Interviewer: The target is a bacterial [ribosomal protein bS18]-alanine N-acetyltransferase: MRFRSAITDDIDRIYEIEKRVFNDSWSYNSISEELNGEKYSNIYVVENKITIIGYIFIRKIFNESHIVNFAIDIPFQHQGYGKFLLQKALENFNSNTNVFLEVKEANLPAIKLYSDLGFVEINRKDCYYSDGSNAIFMLKKQNKYGLV

The starting design is a 90-residue minibinder: MTEAEREFMARAREIFREIARDILLGGSPDAAFAQKLADMPDETFLAIVRAMTLEEREQELRDLRKLAERYARRAREHPGNGKPIFRTAV

Here is the predicted structure of the unmutated complex.
């Protein structure tokens, strides 16, 4: 299992996973723009010996970061690869960075993963998603040496 | 705080507000992130500004304007459909 920054050549495989995993997937152009948004876009992948199996898209401006898309391909879900990818991605951020995200209330595996890595719920919104699902807003404060 | 520092912060905050408005028009929850940047306390923002040279500040404003254009385009392409844009599947 390998962690690395995404490259432009990854777009087709990322899009393939995106279409498979989400009913309301990002467009190809949206993924392409994030991959080419060098300064504010931080995109990482996890791959096995064959192919990319997951990705995470993080927007970072100054000390504020937002997880905006995070997926593991269906055959590889619930096997710890999501935790590995998120943990490695967060290690690339400087201290004093706030990390935000939204997650469906019913997505208990993701909420547990985020909670295990120090995210805490800060808000909820009813009927937030187009399918009527509620959202939980979560925050992790990254300190330079806050783990010691 | 110097006039140059104040001017940079004001110009950057205006760009963040433009991003937040354009995201809201597209029905995206991303507006909360952009609004938090616009509402950053002066003391926090000033510390960031003082770590940059004048040239770096001007480059930052150009980069932020490019980002704002991208969000404005996305808002026009995906007007107010209630589509969730932040998702996790693990």
């Amino acid at each position: 299992m390998r962690f690395r920054s995404a490259i432009t050549d990854d777009i087709d495989r990322i899009y393939e996973i995106e279409k498979r995993v989400f009913n309301d997937s990002w467009s190809y152009n949206s993924i392409s723009e994030e991959l080419n948004g060098e300064k504010y876009s931080n995109i990482y992948v996890v791959e096995n010996k064959i192919t990319i199996i997951g990705y995470i898209f993080i927007r970072k401006i100054f000390n504020e970061s937002h997880i905006v898309n995070f997926a593991i391909d269906i055959p590889f879900q619930h096997q710890g690869y999501g935790k590995f990818l998120l943990q490695k991605a967060l290690e690339n951020f400087n201290s004093n960075t706030n990390v935000f995200l939204e997650v469906k209330e019913a997505n208990l595996p993701a909420i547990k993963l985020y909670s295990d890595l120090g995210f805490v719920e800060i808000n909820r919104k009813d009927c937030y998603y187009s399918d009527g699902s509620n959202a939980i807003f979560m925050l992790k404060k990254q300190n330079k040496y806050g783990l010691v | 705080m110097t006039e140059a520092e104040r001017e940079f912060m004001a110009r950057a905050r205006e760009i963040f507000r433009e991003i937040a408005r354009d995201i809201l028009l597209g029905g995206s929850p991303d507006a909360a992130f952009a609004q938090k940047l616009a509402d950053m306390p002066d003391e926090t923002f000033l510390a960031i500004v003082r770590a940059m040279t004048l040239e770096e500040r001007e480059q930052e404003l150009r980069d932020l304007r490019k980002l704002a254009e991208r969000y404005a385009r996305r808002a026009r392409e995906h007007p107010g459909n209630g589509k969730p844009i932040f998702r996790t599947a693990v």

How does it sit?

Designer: The binder's first three helices gather around target I61 and F62, while its fourth runs past target E33, E34, K39, Y40 and R59. Its tail pairs backbone to backbone with target F70, I72 and H78. All structures and outcomes here come from computational predictions of the interface, not from measurements.

Interviewer: The first trial changes the binder by E to Q at position 60, R to G at position 70 and I to M at position 85. What happens?

Designer: Predicted affinity decreases sharply. In helix 4, Q60 loses the salt bridge to target K39 and the hydrogen bond to target Y40, and G70 loses the bridge to target E34. M85 keeps the tail's backbone bond to target W26, so the missing charges are the likelier cause.

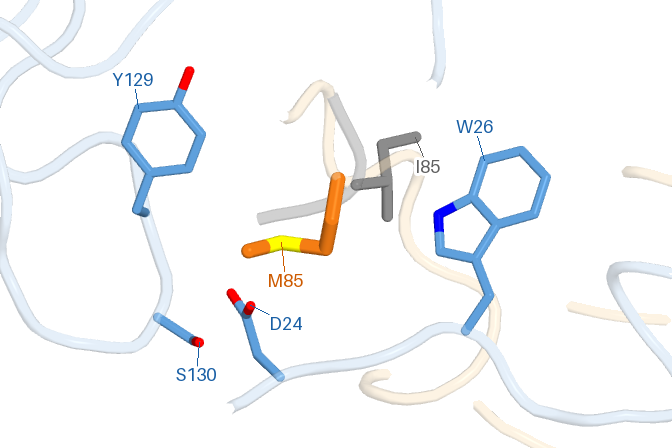
I to M at position 85 near target D24, W26, Y129 and S130, with the old side chain gray, the new one orange and target residues blue. Here and below, any dashes link polar atoms that lie close in one sampled model; the discussion ignores those that don't recur across predictions.

Interviewer: What about K to Y at position 36?

Designer: It outperforms the start in silico and becomes the running best. The helix 2 lysine rests against target F100. Tyrosine keeps that contact while also lying against target E64 and hydrogen bonding to it. A ring with a hydroxyl seems to suit this part aromatic, part acidic patch.

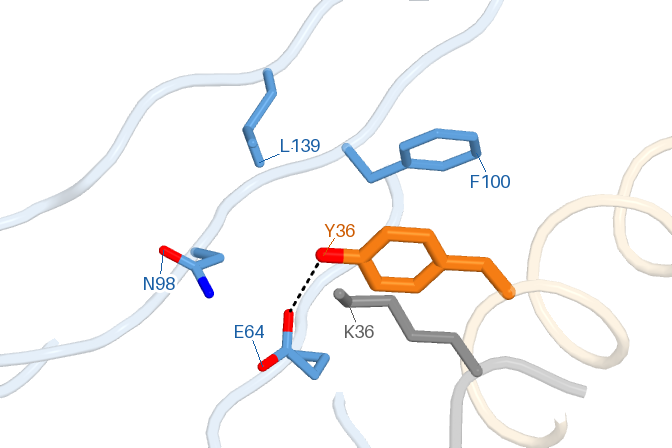
K to Y at position 36, with target E64, N98, F100 and L139.

Interviewer: With Y36 kept, how do D to S at position 30, L to I at position 67 and I to G at position 85 fare?

Designer: Together they are predicted to be damaging. In helix 2, S30 offers target R59 a hydrogen bond in place of a salt bridge. I67 adds target I61, but its helix 4 neighbours lose contacts, and glycine may loosen the tail. Any of these could contribute.

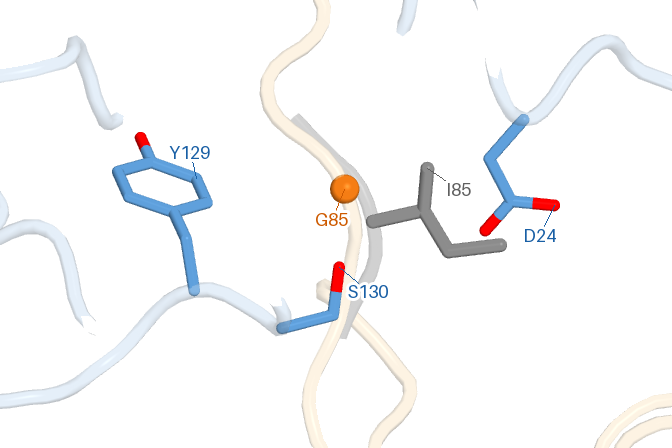
I to G at position 85, with target D24, Y129 and S130.

Interviewer: And P to V at position 84?

Designer: The mutation is predicted to be tolerated, though it isn't kept. The tail proline lies against target Y128, whereas valine only grazes target Y129, suggesting that this proline contact is dispensable.

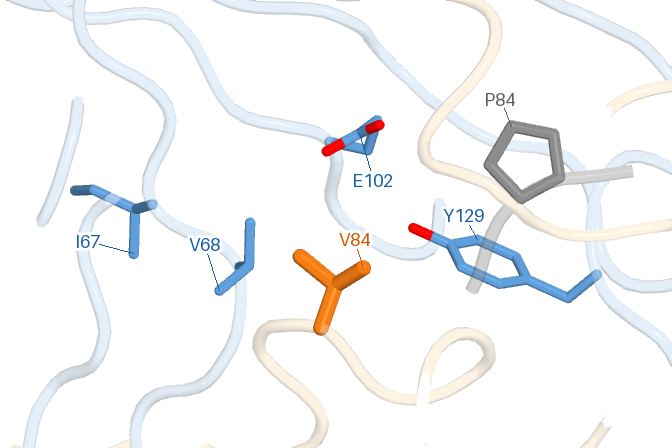
P to V at position 84, the old binder overlaid on the new pose, with target V68, E102 and Y129.

Interviewer: What does A to S at position 32 do?

Designer: Predicted affinity is about level, so alanine stays. In helix 2, serine retains the contact with target F137, adds target F100 and hydrogen bonds to target Y128. The contacts don't explain why no gain follows.

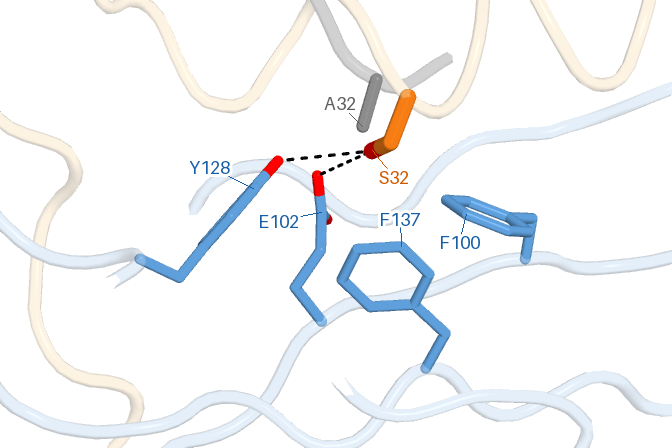
A to S at position 32, with target F100, E102, Y128 and F137.

Interviewer: Next come D to E at position 30, F to Q at position 45 and R to V at position 70.

Designer: That variant underperforms badly in silico and cannot be placed reliably on the target. The original residues engage target R59, F62 and E33, respectively. Disturbing three patches at once may be too much, but there are no trustworthy new contacts to read.

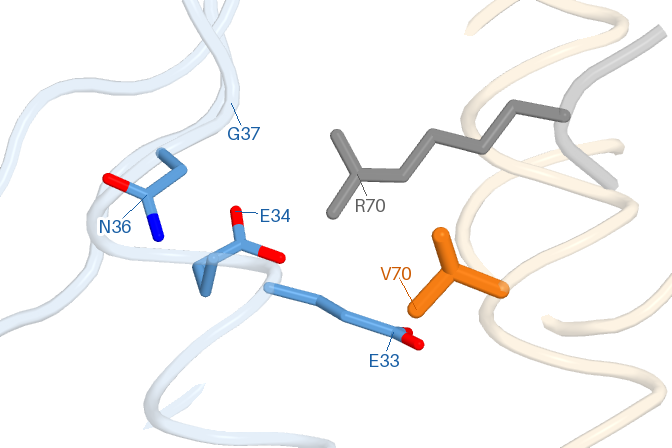
R to V at position 70, the variant overlaid on the earlier pose, with target E33, E34, N36 and G37.

Interviewer: And D to R at position 30, alone?

Designer: It is predicted to be severely damaging. Aspartate forms a salt bridge with target R59. Arginine reaches target W26 but puts a positive charge beside that same R59, so repulsion probably replaces attraction.

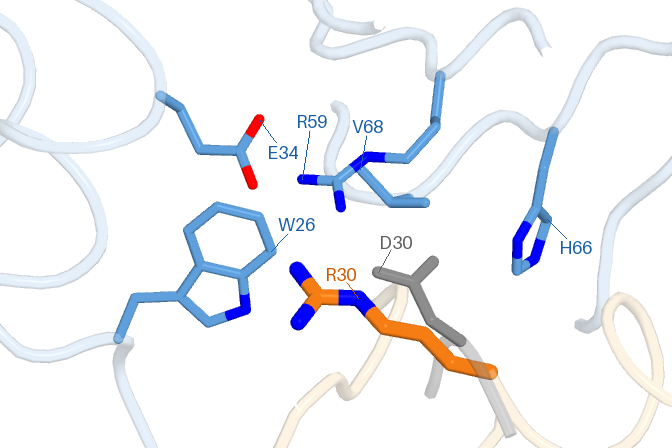
D to R at position 30, with target W26, E34, R59 and H66.

Interviewer: How about A to L at position 32?

Designer: Predicted affinity decreases. Leucine keeps target F137 and adds target Y128, while binder F86 loses target V103. Since serine is tolerated, this site may prefer a small side chain.

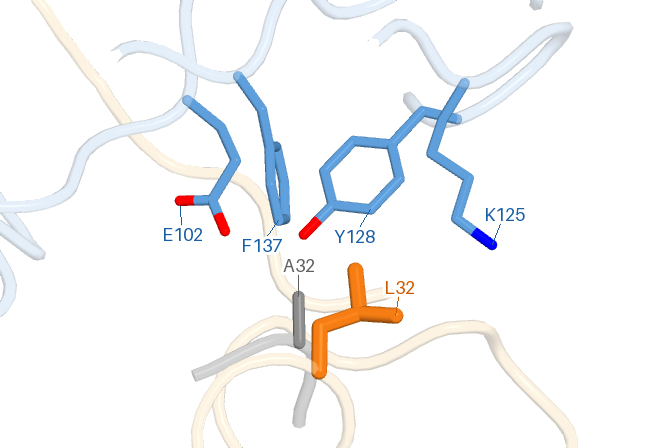
A to L at position 32, with target E102, K125, Y128 and F137.

Interviewer: What follows from Y to E at position 71, I to Y at position 85 and F to P at position 86?

Designer: The set is predicted to be advantageous and becomes the running best. In helix 4, E71 turns a hydrogen bond with target R59 into a salt bridge, despite the like charge of target E34 nearby. Y85 settles against target D24 and S130, where isoleucine only brushes target Y129. P86 keeps target K104 and Y129 but gives up E102 and V103. Charge pairing and a stiffer tail may both help, though this trial cannot separate them.

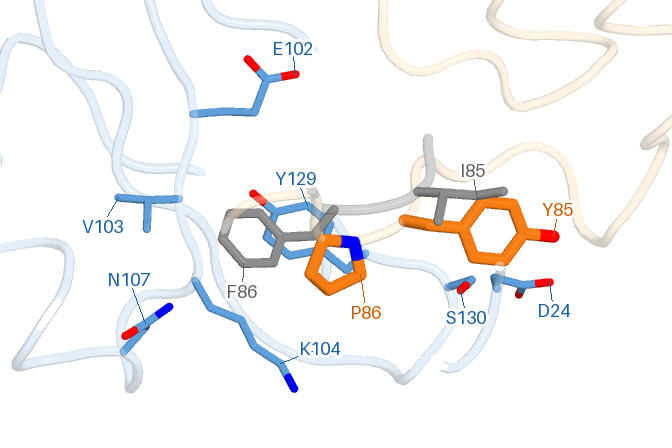
F to P at position 86 and I to Y at position 85, with target D24, K104, Y129 and S130.

Interviewer: On that design, what about D to F at position 30, Y to I at position 85 and P to E at position 86?

Designer: Predicted affinity hardly moves, and none is carried forward. F30 trades polar bonds with target R59 and H66 for packing against target R59 and I61. I85 loses target S130, while E86 adds hydrogen bonds to target N107 and the K104 backbone. Gains may offset losses, so neither D30 nor P86 looks irreplaceable in the binder.

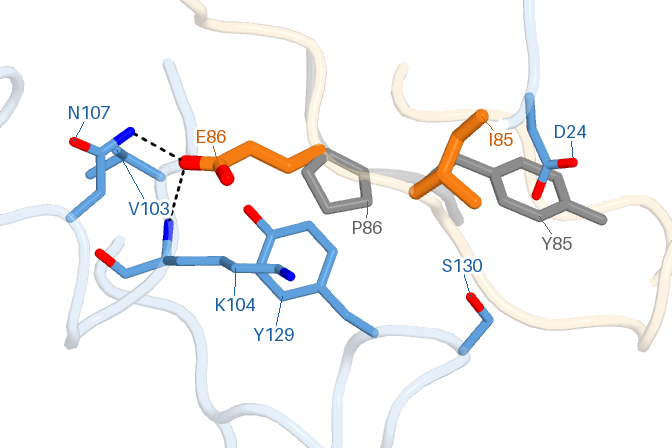
P to E at position 86 and Y to I at position 85, with target D24, K104, N107 and Y129.

Interviewer: And T to Q at position 88?

Designer: It is predicted to be tolerated, leaving the running best unchanged. Both tail residues hydrogen bond to target Y114. Glutamine gains a bond to the backbone of target E102 while the bond to target N107 disappears, apparently an even exchange.

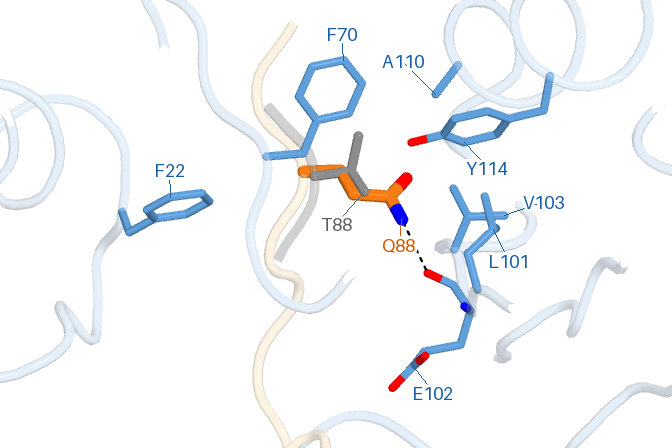
T to Q at position 88, with target E102, V103, A110 and Y114.

Interviewer: What about P to F at position 86, restoring the original residue?

Designer: Predicted affinity decreases steeply. Proline sits by target K104 and Y129, but the larger ring lies against target W26, V68 and E102. The binder shifts, and its D30 loses the bonds to target R59 and H66. This suggests that proline matters to the earlier three-mutation gain, at least compared with phenylalanine.

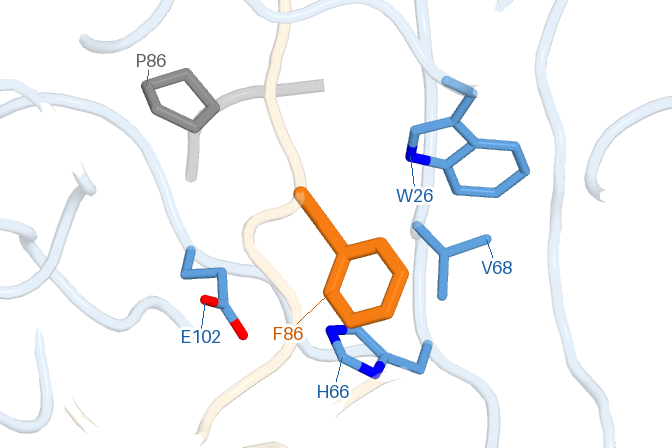
P to F at position 86, the old binder overlaid on the new pose, with target W26, H66, V68 and E102.

Interviewer: How do D to L at position 30, E to W at position 60 and L to R at position 64 fare?

Designer: They underperform the running best in silico. L30 and W60 cannot form the salt bridges to target R59 and K39, and R64 leaves target Y40 for target I61 and the E64 backbone. Binder F8 and F16 also lose target F62. The new contacts seem insufficient compensation.

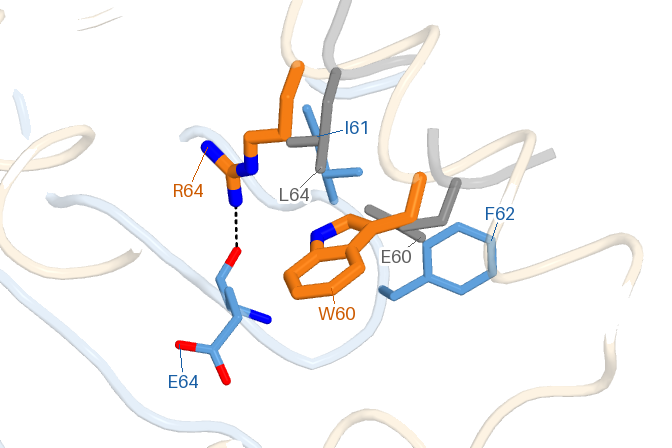
E to W at position 60 and L to R at position 64, the old binder overlaid on the new pose, with target I61, F62 and E64.

Interviewer: And R to S at position 74?

Designer: That is predicted to be very damaging. The helix 4 arginine hydrogen bonds to target S30 and pairs with target E34. Serine makes no lasting contact, and the binder repositions. Arginine's reach and charge appear to outweigh its closeness to target R59.

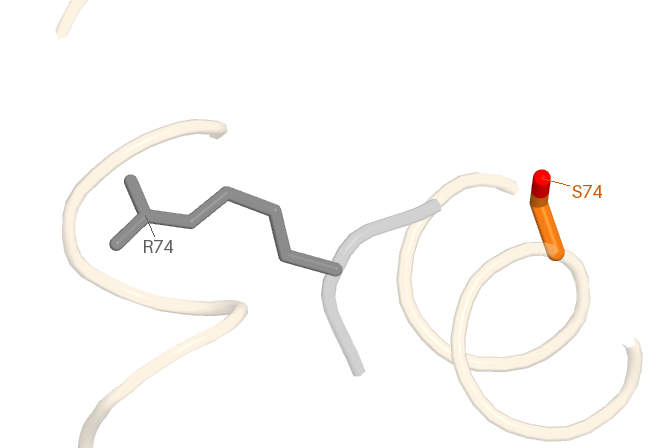
R to S at position 74, the old binder overlaid on the new pose, with no target residue near enough to draw.

Interviewer: What does E to Q at position 71 do?

Designer: Predicted affinity decreases. Glutamine is similar in size but neutral, and the salt bridge with target R59 dwindles to a faint touch. That attraction seems worth more than any relief from repulsion by target E34.

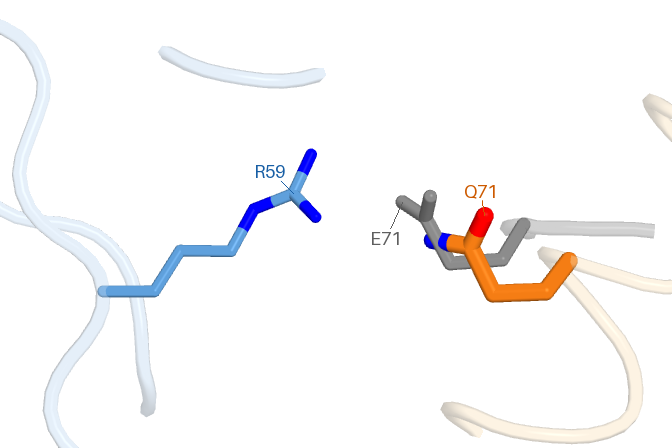
E to Q at position 71, with target R59.

Interviewer: Next are L to A at position 37, L to A at position 67 and R to N at position 70.

Designer: The combination is predicted to be highly damaging, and no dependable binding arrangement emerges. In the running best, L37 covers target I61 and E64, L67 meets target Y40, and R70 pairs with target E38. Shortening all three plausibly removes both packing and charge attraction, in unknown shares.

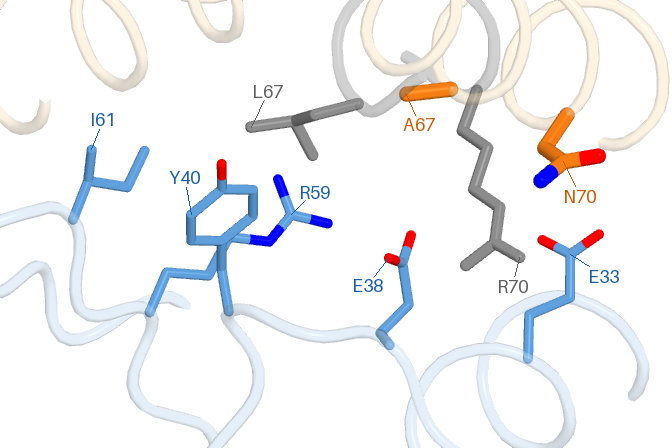
R to N at position 70 and L to A at position 67, the variant overlaid on the earlier pose, with target E33, E38, Y40 and I61.

Interviewer: What about E to I at position 60, R to Y at position 74 and P to W at position 84?

Designer: They underperform by a wide margin in silico. I60 loses the polar bonds to target K39 and Y40, and Y74 loses the bridge to target E34. W84 moves onto target W26 and S30, giving up backbone pairing with target S130. The earlier serine result makes position 74 a suspect, without clearing the others.

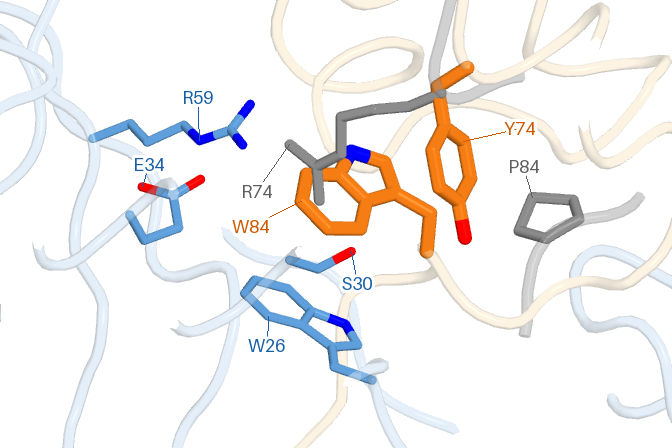
P to W at position 84 and R to Y at position 74, the old binder overlaid on the new pose, with target W26, S30, E34 and R59.

Interviewer: And Y to R at position 36, A to E at position 47 and Y to L at position 85?

Designer: These are predicted to be tolerated, but aren't adopted. R36 forms a salt bridge with target E64 and still lies against target F100 and L139, apparently doing tyrosine's job. Position 47, in helix 3, has no stable contact either way, and L85 exchanges target D24 and S130 for Y128 and Y129.

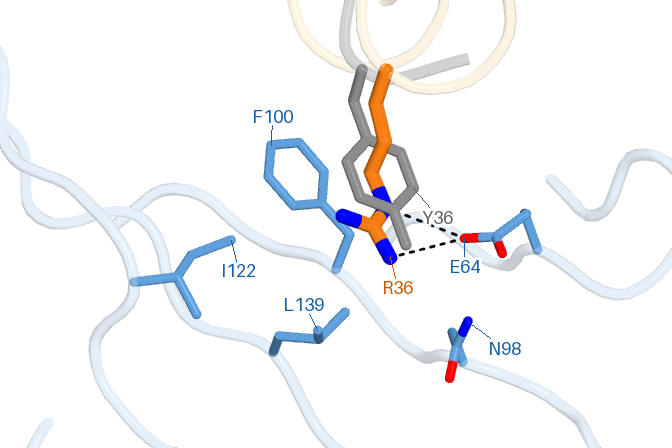
Y to R at position 36, with target E64, F100, I122 and L139.

Interviewer: Which design comes out best overall?

Designer: The one with K to Y at position 36, Y to E at position 71, I to Y at position 85 and F to P at position 86. Its predicted affinity increases greatly over the start, and its interface is modelled with confidence: MTEAEREFMARAREIFREIARDILLGGSPDAAFAQYLADMPDETFLAIVRAMTLEEREQELRDLRKLAEREARRAREHPGNGKPYPRTAV

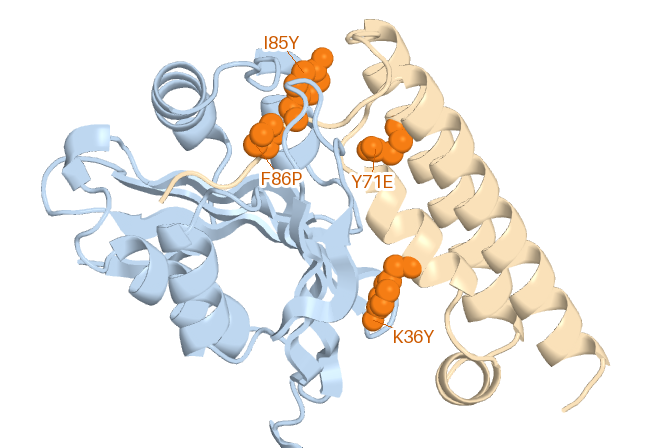
The whole final complex, with the target pale blue, the binder pale orange and side chains that differ from the start as orange spheres.

Interviewer: So what does this target want from a binder?

Designer: The predictions favor hydrophobic cover for target I61, F62 and Y40, supplied by binder residues such as F33, L37, F45 and L67, though none is tested alone. Around that they favor matched charges: acids at binder positions 30 and 71 facing target R59, and arginine at 74 reaching target E34. Binder E60 and R70 look useful too, on evidence from combined mutations only.

Binder position 36 suits a side chain that both bonds to target E64 and rests on target F100, while 32 suits a small one. The tail holds on through backbone pairing and binder R87's salt bridge to target E18, with proline favored at 86 and some latitude at 84, 85 and 88. Glutamate at 86 and phenylalanine at 30 are tolerated in one shared combination. The predictions argue against arginine at 30, leucine at 32, phenylalanine at 86 in the final setting, and stripping helix 4 of its salt bridges.